# Nanobody substitutions against a bacterial SnoaL-like domain-containing protein

Target, a SnoaL-like domain-containing protein from Bacteria: MEKDALVKLAIEYFKKVDAGDASYLDLFSEEVDFFFPKFGRAMGKDSLVEFGNRIGSSLSSIWHDIDGFNITVSGNTVIVEGQEGGVMSDGTVWPDNKISTGRFCSVFEFTDHLISRMYVYVDPDFPSLDVARSSVLSGQQQA

Starting nanobody (numbered sequentially, not by an antibody scheme): DVQLQASGGGSVQAGGSLRLSCVASQNISDLNAVGWYRQVPGSQRERVALIFFNSILYAGSVEGRFTISRDNAKNSIYLQMNNLKPEDSAVYYCRAFKGEWYWGQGTQVTVSS

Predicted complex (target, then binder):
């Protein structure tokens, strides 16, 4: 089924990223529309190369809880909500159980079985540096 | 700053081979994106081959015919171009990412039919 194939492709992206397998670039169209908070929006596979270099230089590891994903499919769009975490190059671990939660949402759009749009919605403040401005809700449930 | 010096271009008949070389001004062993781009007059530069961490990305039009490699001891990036076609005629540029993108000067490749 078309929907199952698109979900498998979205999951393959996360698997390759977590494995440090840079061939994840092969999953994208040449003219991919990419967004990541604080990096902004950019077009083209070279923007992903730049992003991967900048973010990859700051990370020792990343993981996504693939079994826990909440996945919504609408046409050629796959929306993934989930949990991530990792270790930064300086040893900082997220989530840190303070204000860093590791919750994310990624929106994938597919054209000809390639990712033609990927918008990532995540708080990039992995080490909880923004604590002065924010705090966890009093009724917080740990995920 | 990374300074890149490309060489090895020239004229060749269709079916022939050329090897492009690019020498960097500094140690490139820690760079995770190095590659070759080409430009036909009136067009934007297109990626031909790129080493990105543990992966190599080739343009579909050159896959199987071109091979990118690097020699970190010589601070060099190479493009072996086999079975050249007239549509491969372009100015070829090497490129590397270190905090931002850097371009080498172009080297002309001309393939006659």
């Amino acid at each position: 089924m078309e929907k199952d194939a698109l979900v498998k492709l979205a999951i393959e992206y996360f698997k390759k990223v977590d494995a440090g397998d840079a061939s994840y670039l092969d999953l994208f169209s040449e003219e991919v529309d990419f967004f990541f908070p604080k990096f902004g929006r950019a077009m083209g596979k070279d923007s992903l190369v730049e992003f991967g270099n900048r973010i990859g230089s700051s990370l020792s590891s990343i993981w996504h809880d693939i079994d826990g994903f909440n996945i919504t499919v609408s046409g050629n769009t796959v929306i993934v909500e989930g949990q991530e975490g990792g270790v930064m190059s300086d040893g900082t671990v997220w989530p840190d159980n303070k204000i860093s939660t590791g919750r994310f949402c990624s929106v994938f759009e597919f054209t000809d079985h390639l990712i033609s749009r990927m918008y990532v919605y995540v708080d990039p403040d992995f080490p909880s540096l923004d604590v002065a401005r924010s705090s966890v809700l009093s009724g917080q449930q740990q995920a | 700053d990374v300074q890149l010096q490309a060489s090895g271009g020239g004229s060749v008949q269709a079916g022939g081979s050329l090897r492009l070389s690019c020498v960097a001004s500094q140690n490139i062993s820690d760079l995770n994106a190095v590659g070759w781009y080409r430009q036909v007059p009136g067009s934007q530069r297109e990626r031909v081959a790129l080493i990105f961490f543990n992966s190599i990305l080739y343009a579909g039009s050159v896959e199987g015919r071109f091979t990118i490699s690097r020699d970190n001891a010589k601070n060099s990036i190479y493009l072996q171009m086999n079975n050249l076609k007239p549509e491969d005629s372009a100015v070829y540029y090497c490129r590397a990412f270190k905090g931002e993108w850097y371009w080498g000067q172009g080297t002309q490749v001309t393939v006659s039919s």

All structures and binding effects described here were predicted computationally, not measured.

## The CDR2 face and its neighbors

Design 1 introduced S29F/N54D into the starting nanobody, the first incumbent. Binder S29, in CDR1, had no consistent contact with the target, whereas N54, in CDR2, hydrogen-bonded to the backbone of target G20 and A22. The pair was predicted to bind far worse, and no reliable complex emerged. Aspartate lacks the amide hydrogen-bond donor of asparagine and would bring a negative charge near target D21. That is a plausible cause, although the new phenylalanine may also have contributed.

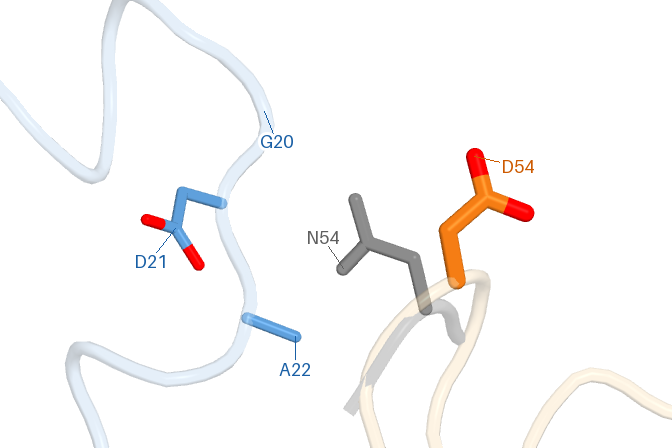
N54D near target G20, D21 and A22, with the old side chain in gray, the new one in orange and target residues in blue. These views use one predicted model apiece and draw its polar contacts as dashes; the description keeps to bonds found in a majority of the models.

Design 2 carried L50S alone, replacing a CDR2 leucine that rested against target V49. The result was a large predicted loss. The nanobody could no longer be placed with confidence, suggesting that a small polar side chain cannot stand in for leucine beside this hydrophobic helix residue.

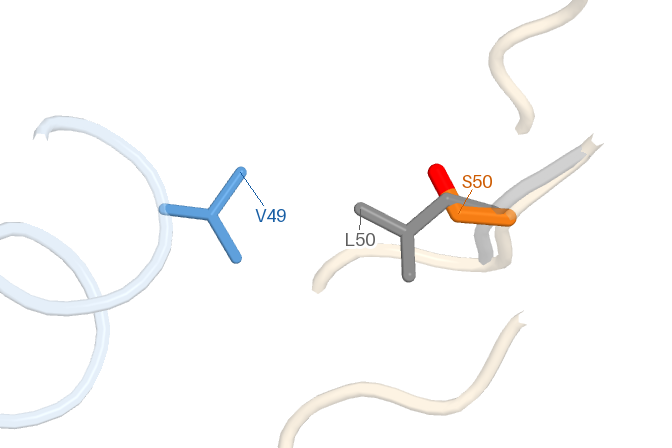
L50S beside target V49, with the variant overlaid on the incumbent's pose.

Design 3 combined N32K/F52L. Binder N32, in CDR1, only grazed target N53, while F52, in CDR2, lay against target A22, Y24, L25, V49 and G52. This design underperformed badly in silico and had no dependable binding mode. Leucine is hydrophobic but may be too small to cover the largely nonpolar patch spanned by the phenyl ring. Its effect could not be separated from that of the added lysine.

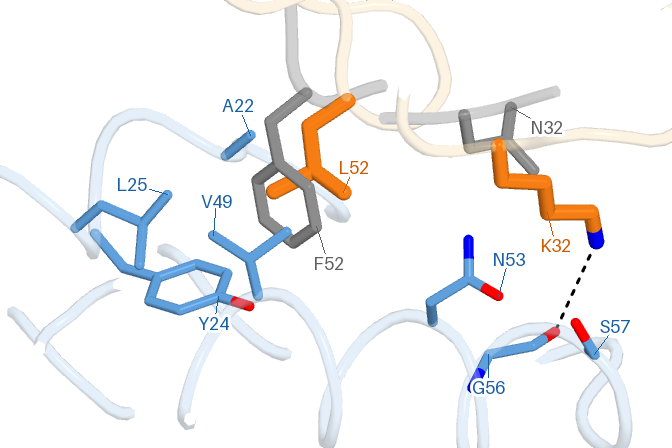
N32K/F52L with target A22, Y24, L25, V49 and N53.

In design 4, S55I replaced a CDR2 serine that touched target A22 and S23. The substitution was predicted to weaken binding. Isoleucine kept both contacts and reached target L25, but its neighbors shifted: binder N54 lost its hydrogen bond to target G20, and binder F53 moved from target N53 to A22. Binder R47 also stopped resting against target K45. The branched side chain may have displaced the loop at a cost greater than the extra hydrophobic contact repaid.

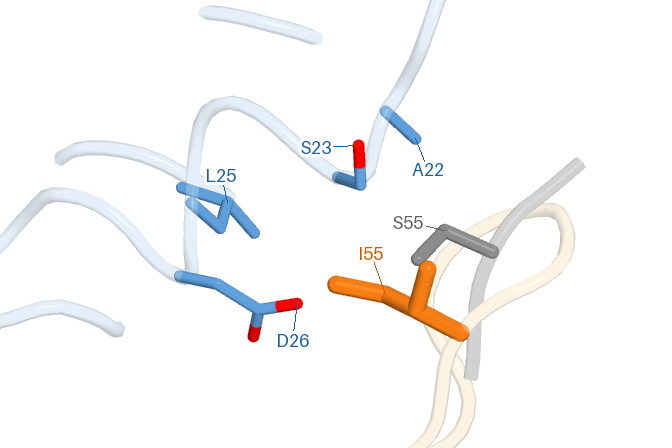
S55I with target A22, S23, L25 and D26.

Design 5, N32D/N54D, altered both the asparagine that brushed target N53 and the one bonded to the backbone of target G20 and A22. It was predicted to bind much worse, and its placement on the target was uncertain. A second large loss involving N54D strengthened the suspicion that aspartate suits this backbone site poorly. Neither design isolated it, however, and here two negative charges had been added opposite an already acidic surface.

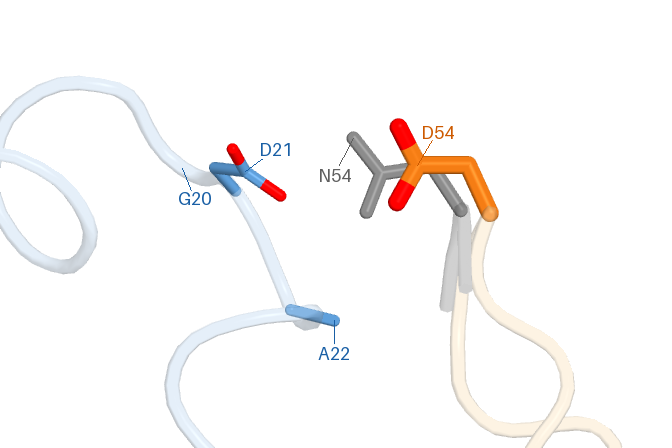
N54D with target G20, D21 and A22.

## CDR2 and CDR3 along the target helices

Design 6 exchanged two aromatic residues for aliphatic ones, F53I/W101L. Binder F53, in CDR2, had contacted target N53, and W101, in CDR3, had contacted target V49. A large predicted loss followed, with no trustworthy arrangement of the two proteins. Broad rings may cover this helix better than smaller branched side chains, but the loss could have come from either position or both.

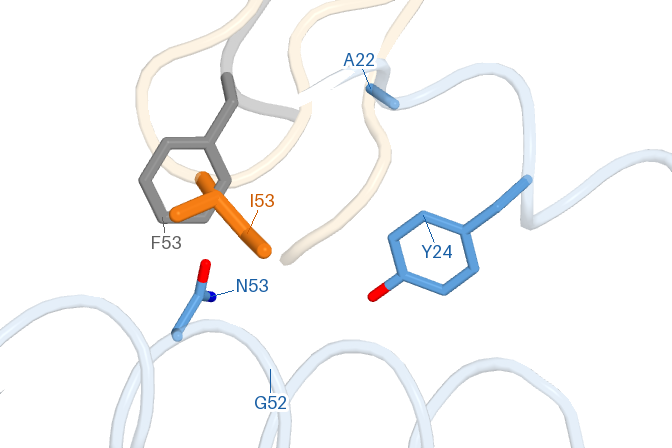
F53I with target A22, Y24, G52 and N53.

Design 7 made the single substitution S55H at the serine adjoining target A22 and S23. It was predicted to bind better and became the incumbent. Histidine preserved both contacts and extended to target D26, forming a hydrogen bond with it. Added size alone seemed an unlikely explanation, given the result with isoleucine. The imidazole ring probably helped by offering a polar partner to the carboxylate while leaving the backbone bonds of binder N54 intact.

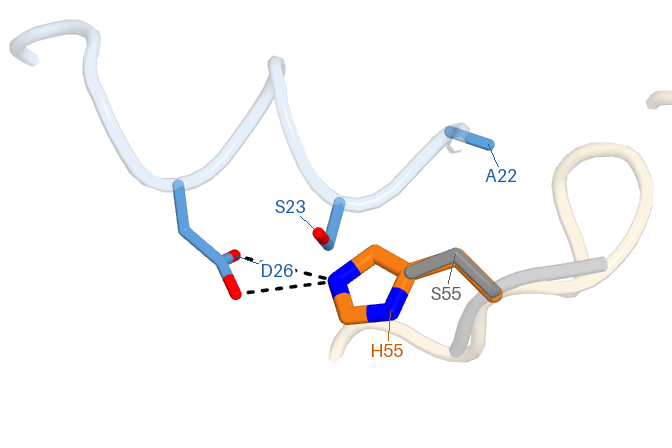
S55H with target A22, S23 and D26.

Design 8 added L57S/F97Y to that background. Binder L57, in CDR2, leaned on target L25, and F97, in CDR3, lay along target E50, N53 and R54. The pair outperformed the incumbent in silico, and both substitutions were carried forward. Tyrosine retained all three contacts, while serine only skimmed target D26. Binder L50 lost its contact with target V49, and binder R47 came near the like-charged target K45. These changes did not readily explain the gain. A hydroxylated ring may suit the polar surroundings of position 97, but no new hydrogen bond was seen and neither substitution was tested alone.

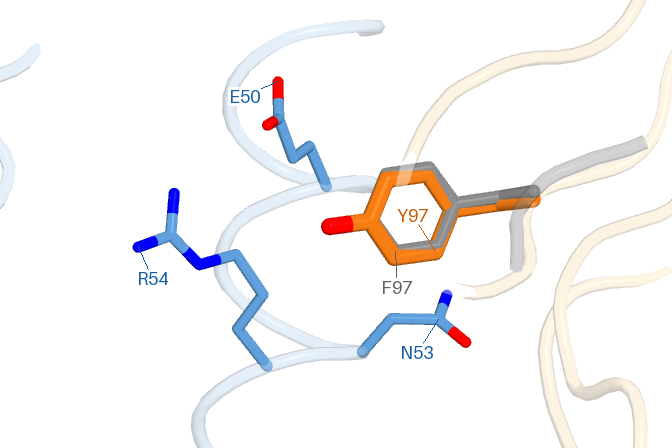
F97Y with target E50, N53 and R54.

Design 9 tested F52M, at the ring that in the incumbent covered target A22, Y24, L25 and V49. Binding was predicted to weaken sharply, and the model settled on no convincing complex. Because this was a single substitution, it implicated position 52 directly. Methionine is nonpolar and of similar length, so the patch appeared to need the flat, rigid shape of a ring as well as hydrophobicity.

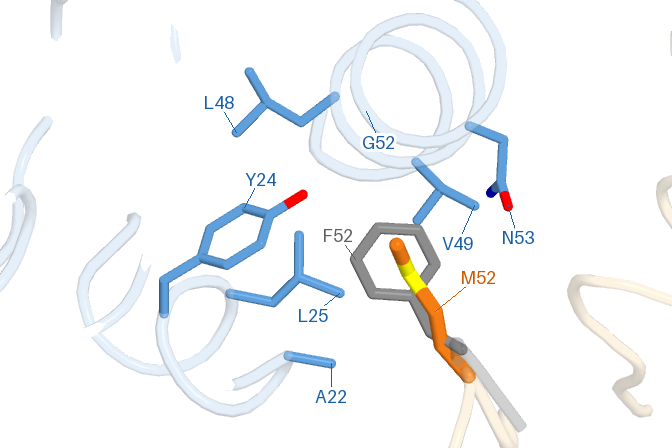
F52M with target A22, Y24, L25 and V49.

Design 10 paired F53L/N54G. Binder F53 now sat against target G52 and N53, and binder N54 still bonded to the backbone of target G20 and A22. The design was predicted to bind far worse. Leucine touched target A22 in place of the two helix residues, and glycine made no lasting contact. A new hydrogen bond from binder N32 to target N53 evidently did not compensate. The loss probably reflected some combination of missing backbone bonds, reduced helix coverage and a more flexible loop.

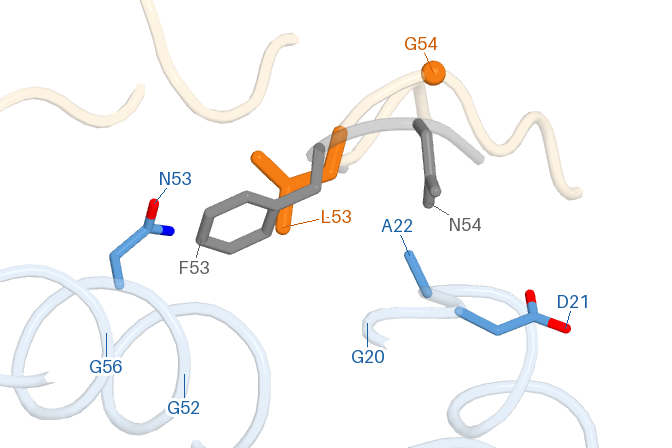
F53L/N54G with target G20, D21, A22, G52 and N53.

Design 11, F52W/F53L, changed the adjacent rings that covered the target patch of A22, Y24, L25 and V49 and the helix at G52 and N53, respectively. It underperformed the incumbent in silico. Tryptophan kept the contacts of F52, added target G52 and N53, and hydrogen-bonded to the latter. Binder N32 also touched target N53, and binder W101 bonded to the backbone of target D46. However, leucine again turned to target A22, and binder N54 lost its bond to target G20. The larger ring may have crowded the loop, or F53L may have been responsible. Either way, additional contacts did not yield a predicted gain.

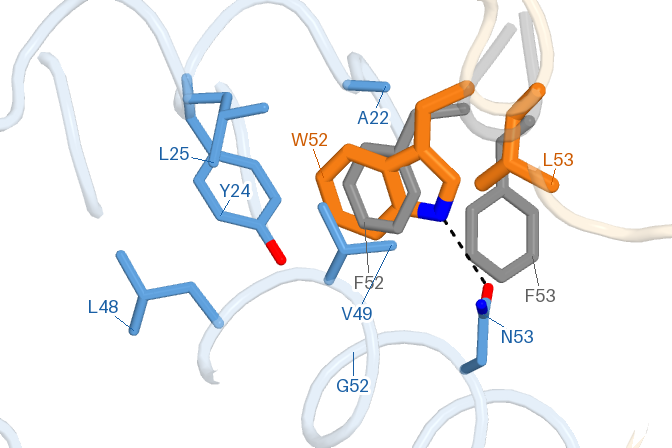
F52W/F53L with target A22, Y24, L25, V49, G52 and N53.

Design 12 placed serine at the phenylalanine facing target A22, Y24, L25 and V49 (F52S). The predicted loss was large, and the binding mode became indeterminate. Serine would leave most of the patch uncovered. Of the replacements tried at this position, only tryptophan had preserved a well-defined complex, consistent with a preference for an aromatic side chain.

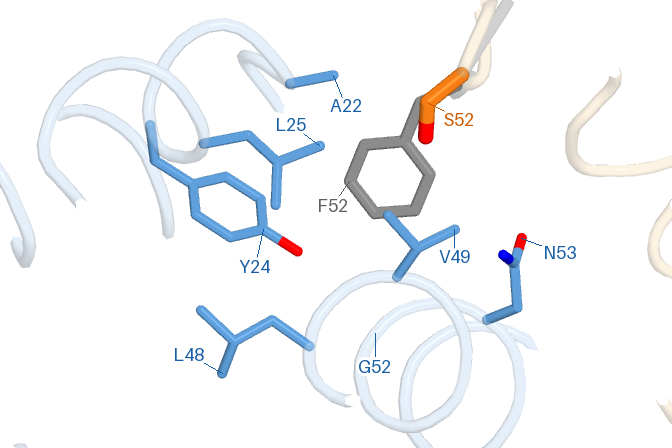
F52S with target A22, Y24, L25 and V49.

Design 13 introduced F53S/Y97L, affecting the CDR2 ring on target G52 and N53 and the CDR3 ring on target E50, N53 and R54. Together they were predicted to weaken binding severely, leaving no credible docked structure. Both rings had bordered target N53, so removing them probably exposed much of that helix face. Their individual contributions remained unresolved.

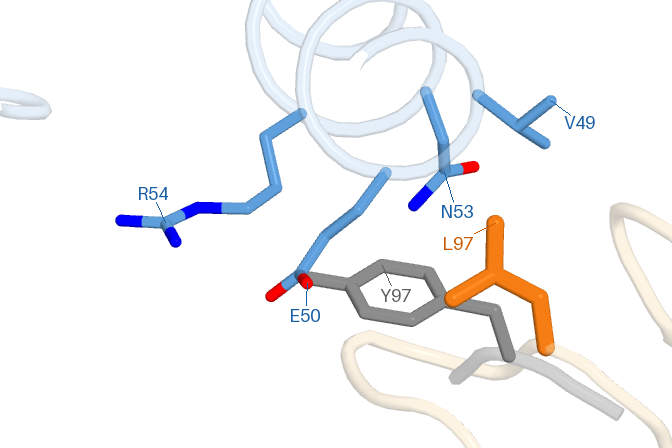
Y97L with target V49, E50, N53 and R54.

## CDR1 and the flanking contacts

Design 14 carried A33T/V34L in CDR1. Binder A33 made only marginal contact with target V49 and N53, and V34 had no persistent target contact. The outcome was a predicted gain, and this design became the incumbent with both substitutions. Threonine settled against target V49 and hydrogen-bonded to target N53, while leucine remained out of contact. With a methyl and a hydroxyl group, threonine seemed well matched to adjacent nonpolar and polar partners. It was the likelier contributor, although an indirect effect of V34L on the loop could not be excluded.

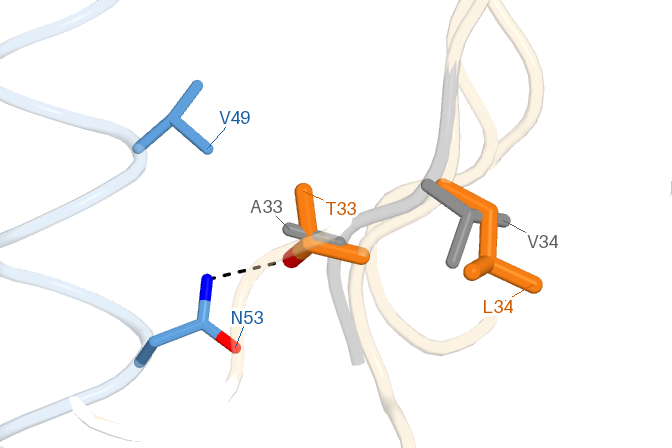
A33T/V34L with target V49 and N53.

Design 15 made W101N, at the CDR3 tryptophan then lying against target V49 and E50. It was predicted to bind worse. Asparagine held no regular contact with the target, and binder Y97 lost its contact with target R54. The indole therefore appeared to cover the helix directly and perhaps also to support the position of the nearby tyrosine.

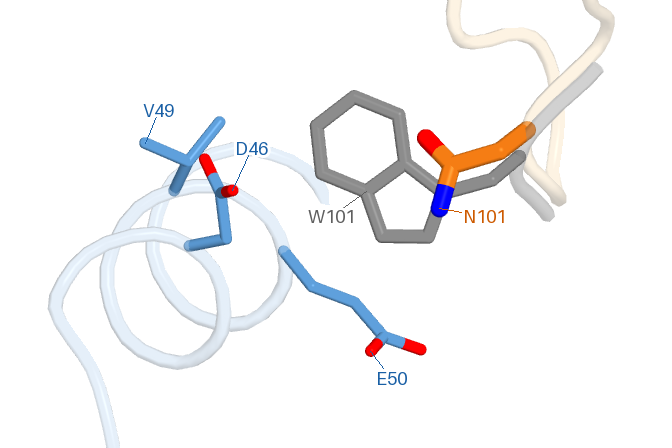
W101N with target D46, V49 and E50.

Design 16 combined N54R/H55W. Binder N54 bonded to the backbone of target G20 and A22, and H55 touched target A22, S23 and D26, hydrogen-bonding to D26. The pair underperformed in silico. Tryptophan reproduced the histidine's contacts, including the hydrogen bond, but arginine did not engage the target consistently. Loss of the backbone bonds was the simplest explanation, though a cost from the bulkier ring remained possible.

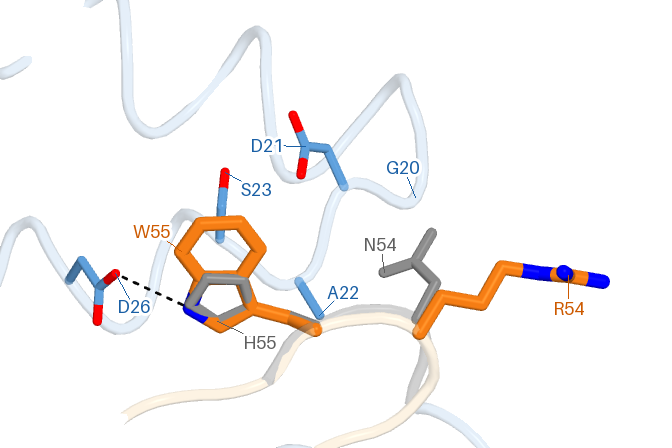
N54R/H55W with target G20, D21, A22, S23 and D26.

## The interface as a whole

Design 14 was the best overall. It carried A33T/V34L/S55H/L57S/F97Y, had a confidently modelled interface and was predicted to bind far better than the starting nanobody.

Final sequence: DVQLQASGGGSVQAGGSLRLSCVASQNISDLNTLGWYRQVPGSQRERVALIFFNHISYAGSVEGRFTISRDNAKNSIYLQMNNLKPEDSAVYYCRAYKGEWYWGQGTQVTVSS

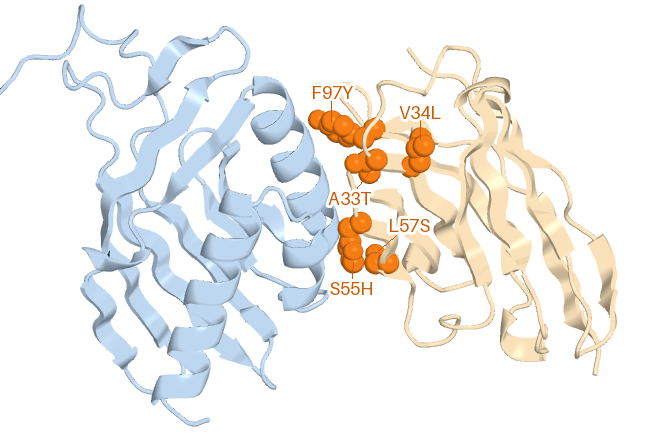
The final complex, with the target in pale blue, the binder in pale orange and side chains that differ from the start as orange spheres.

The predictions favored a hydrophobic core of binder F52 on target A22, Y24, L25 and V49, with binder L50 and W101 also covering V49. Single substitutions supported the importance of all three. Aromatic residues at binder positions 53 and 97 appeared to suit the helix around target N53, although that evidence came only from paired changes.

Around this core, the predictions favored well-placed polar groups: binder N54 for the backbone of target G20 and A22, H55 for target D26, and probably T33 for target N53. The final model also engaged target D46 through a hydrogen bond from binder Y37 and salt bridges from binder R47 and R95, with R47 also pairing with target E30. Those three binder positions were never varied.

The predictions argued against nonaromatic residues at binder position 52, small polar residues at 50 or 101, and isoleucine at 55. Every design that replaced binder F53 or N54, or disrupted the bond from N54 to target G20, was predicted to bind worse, even when it gained contacts elsewhere.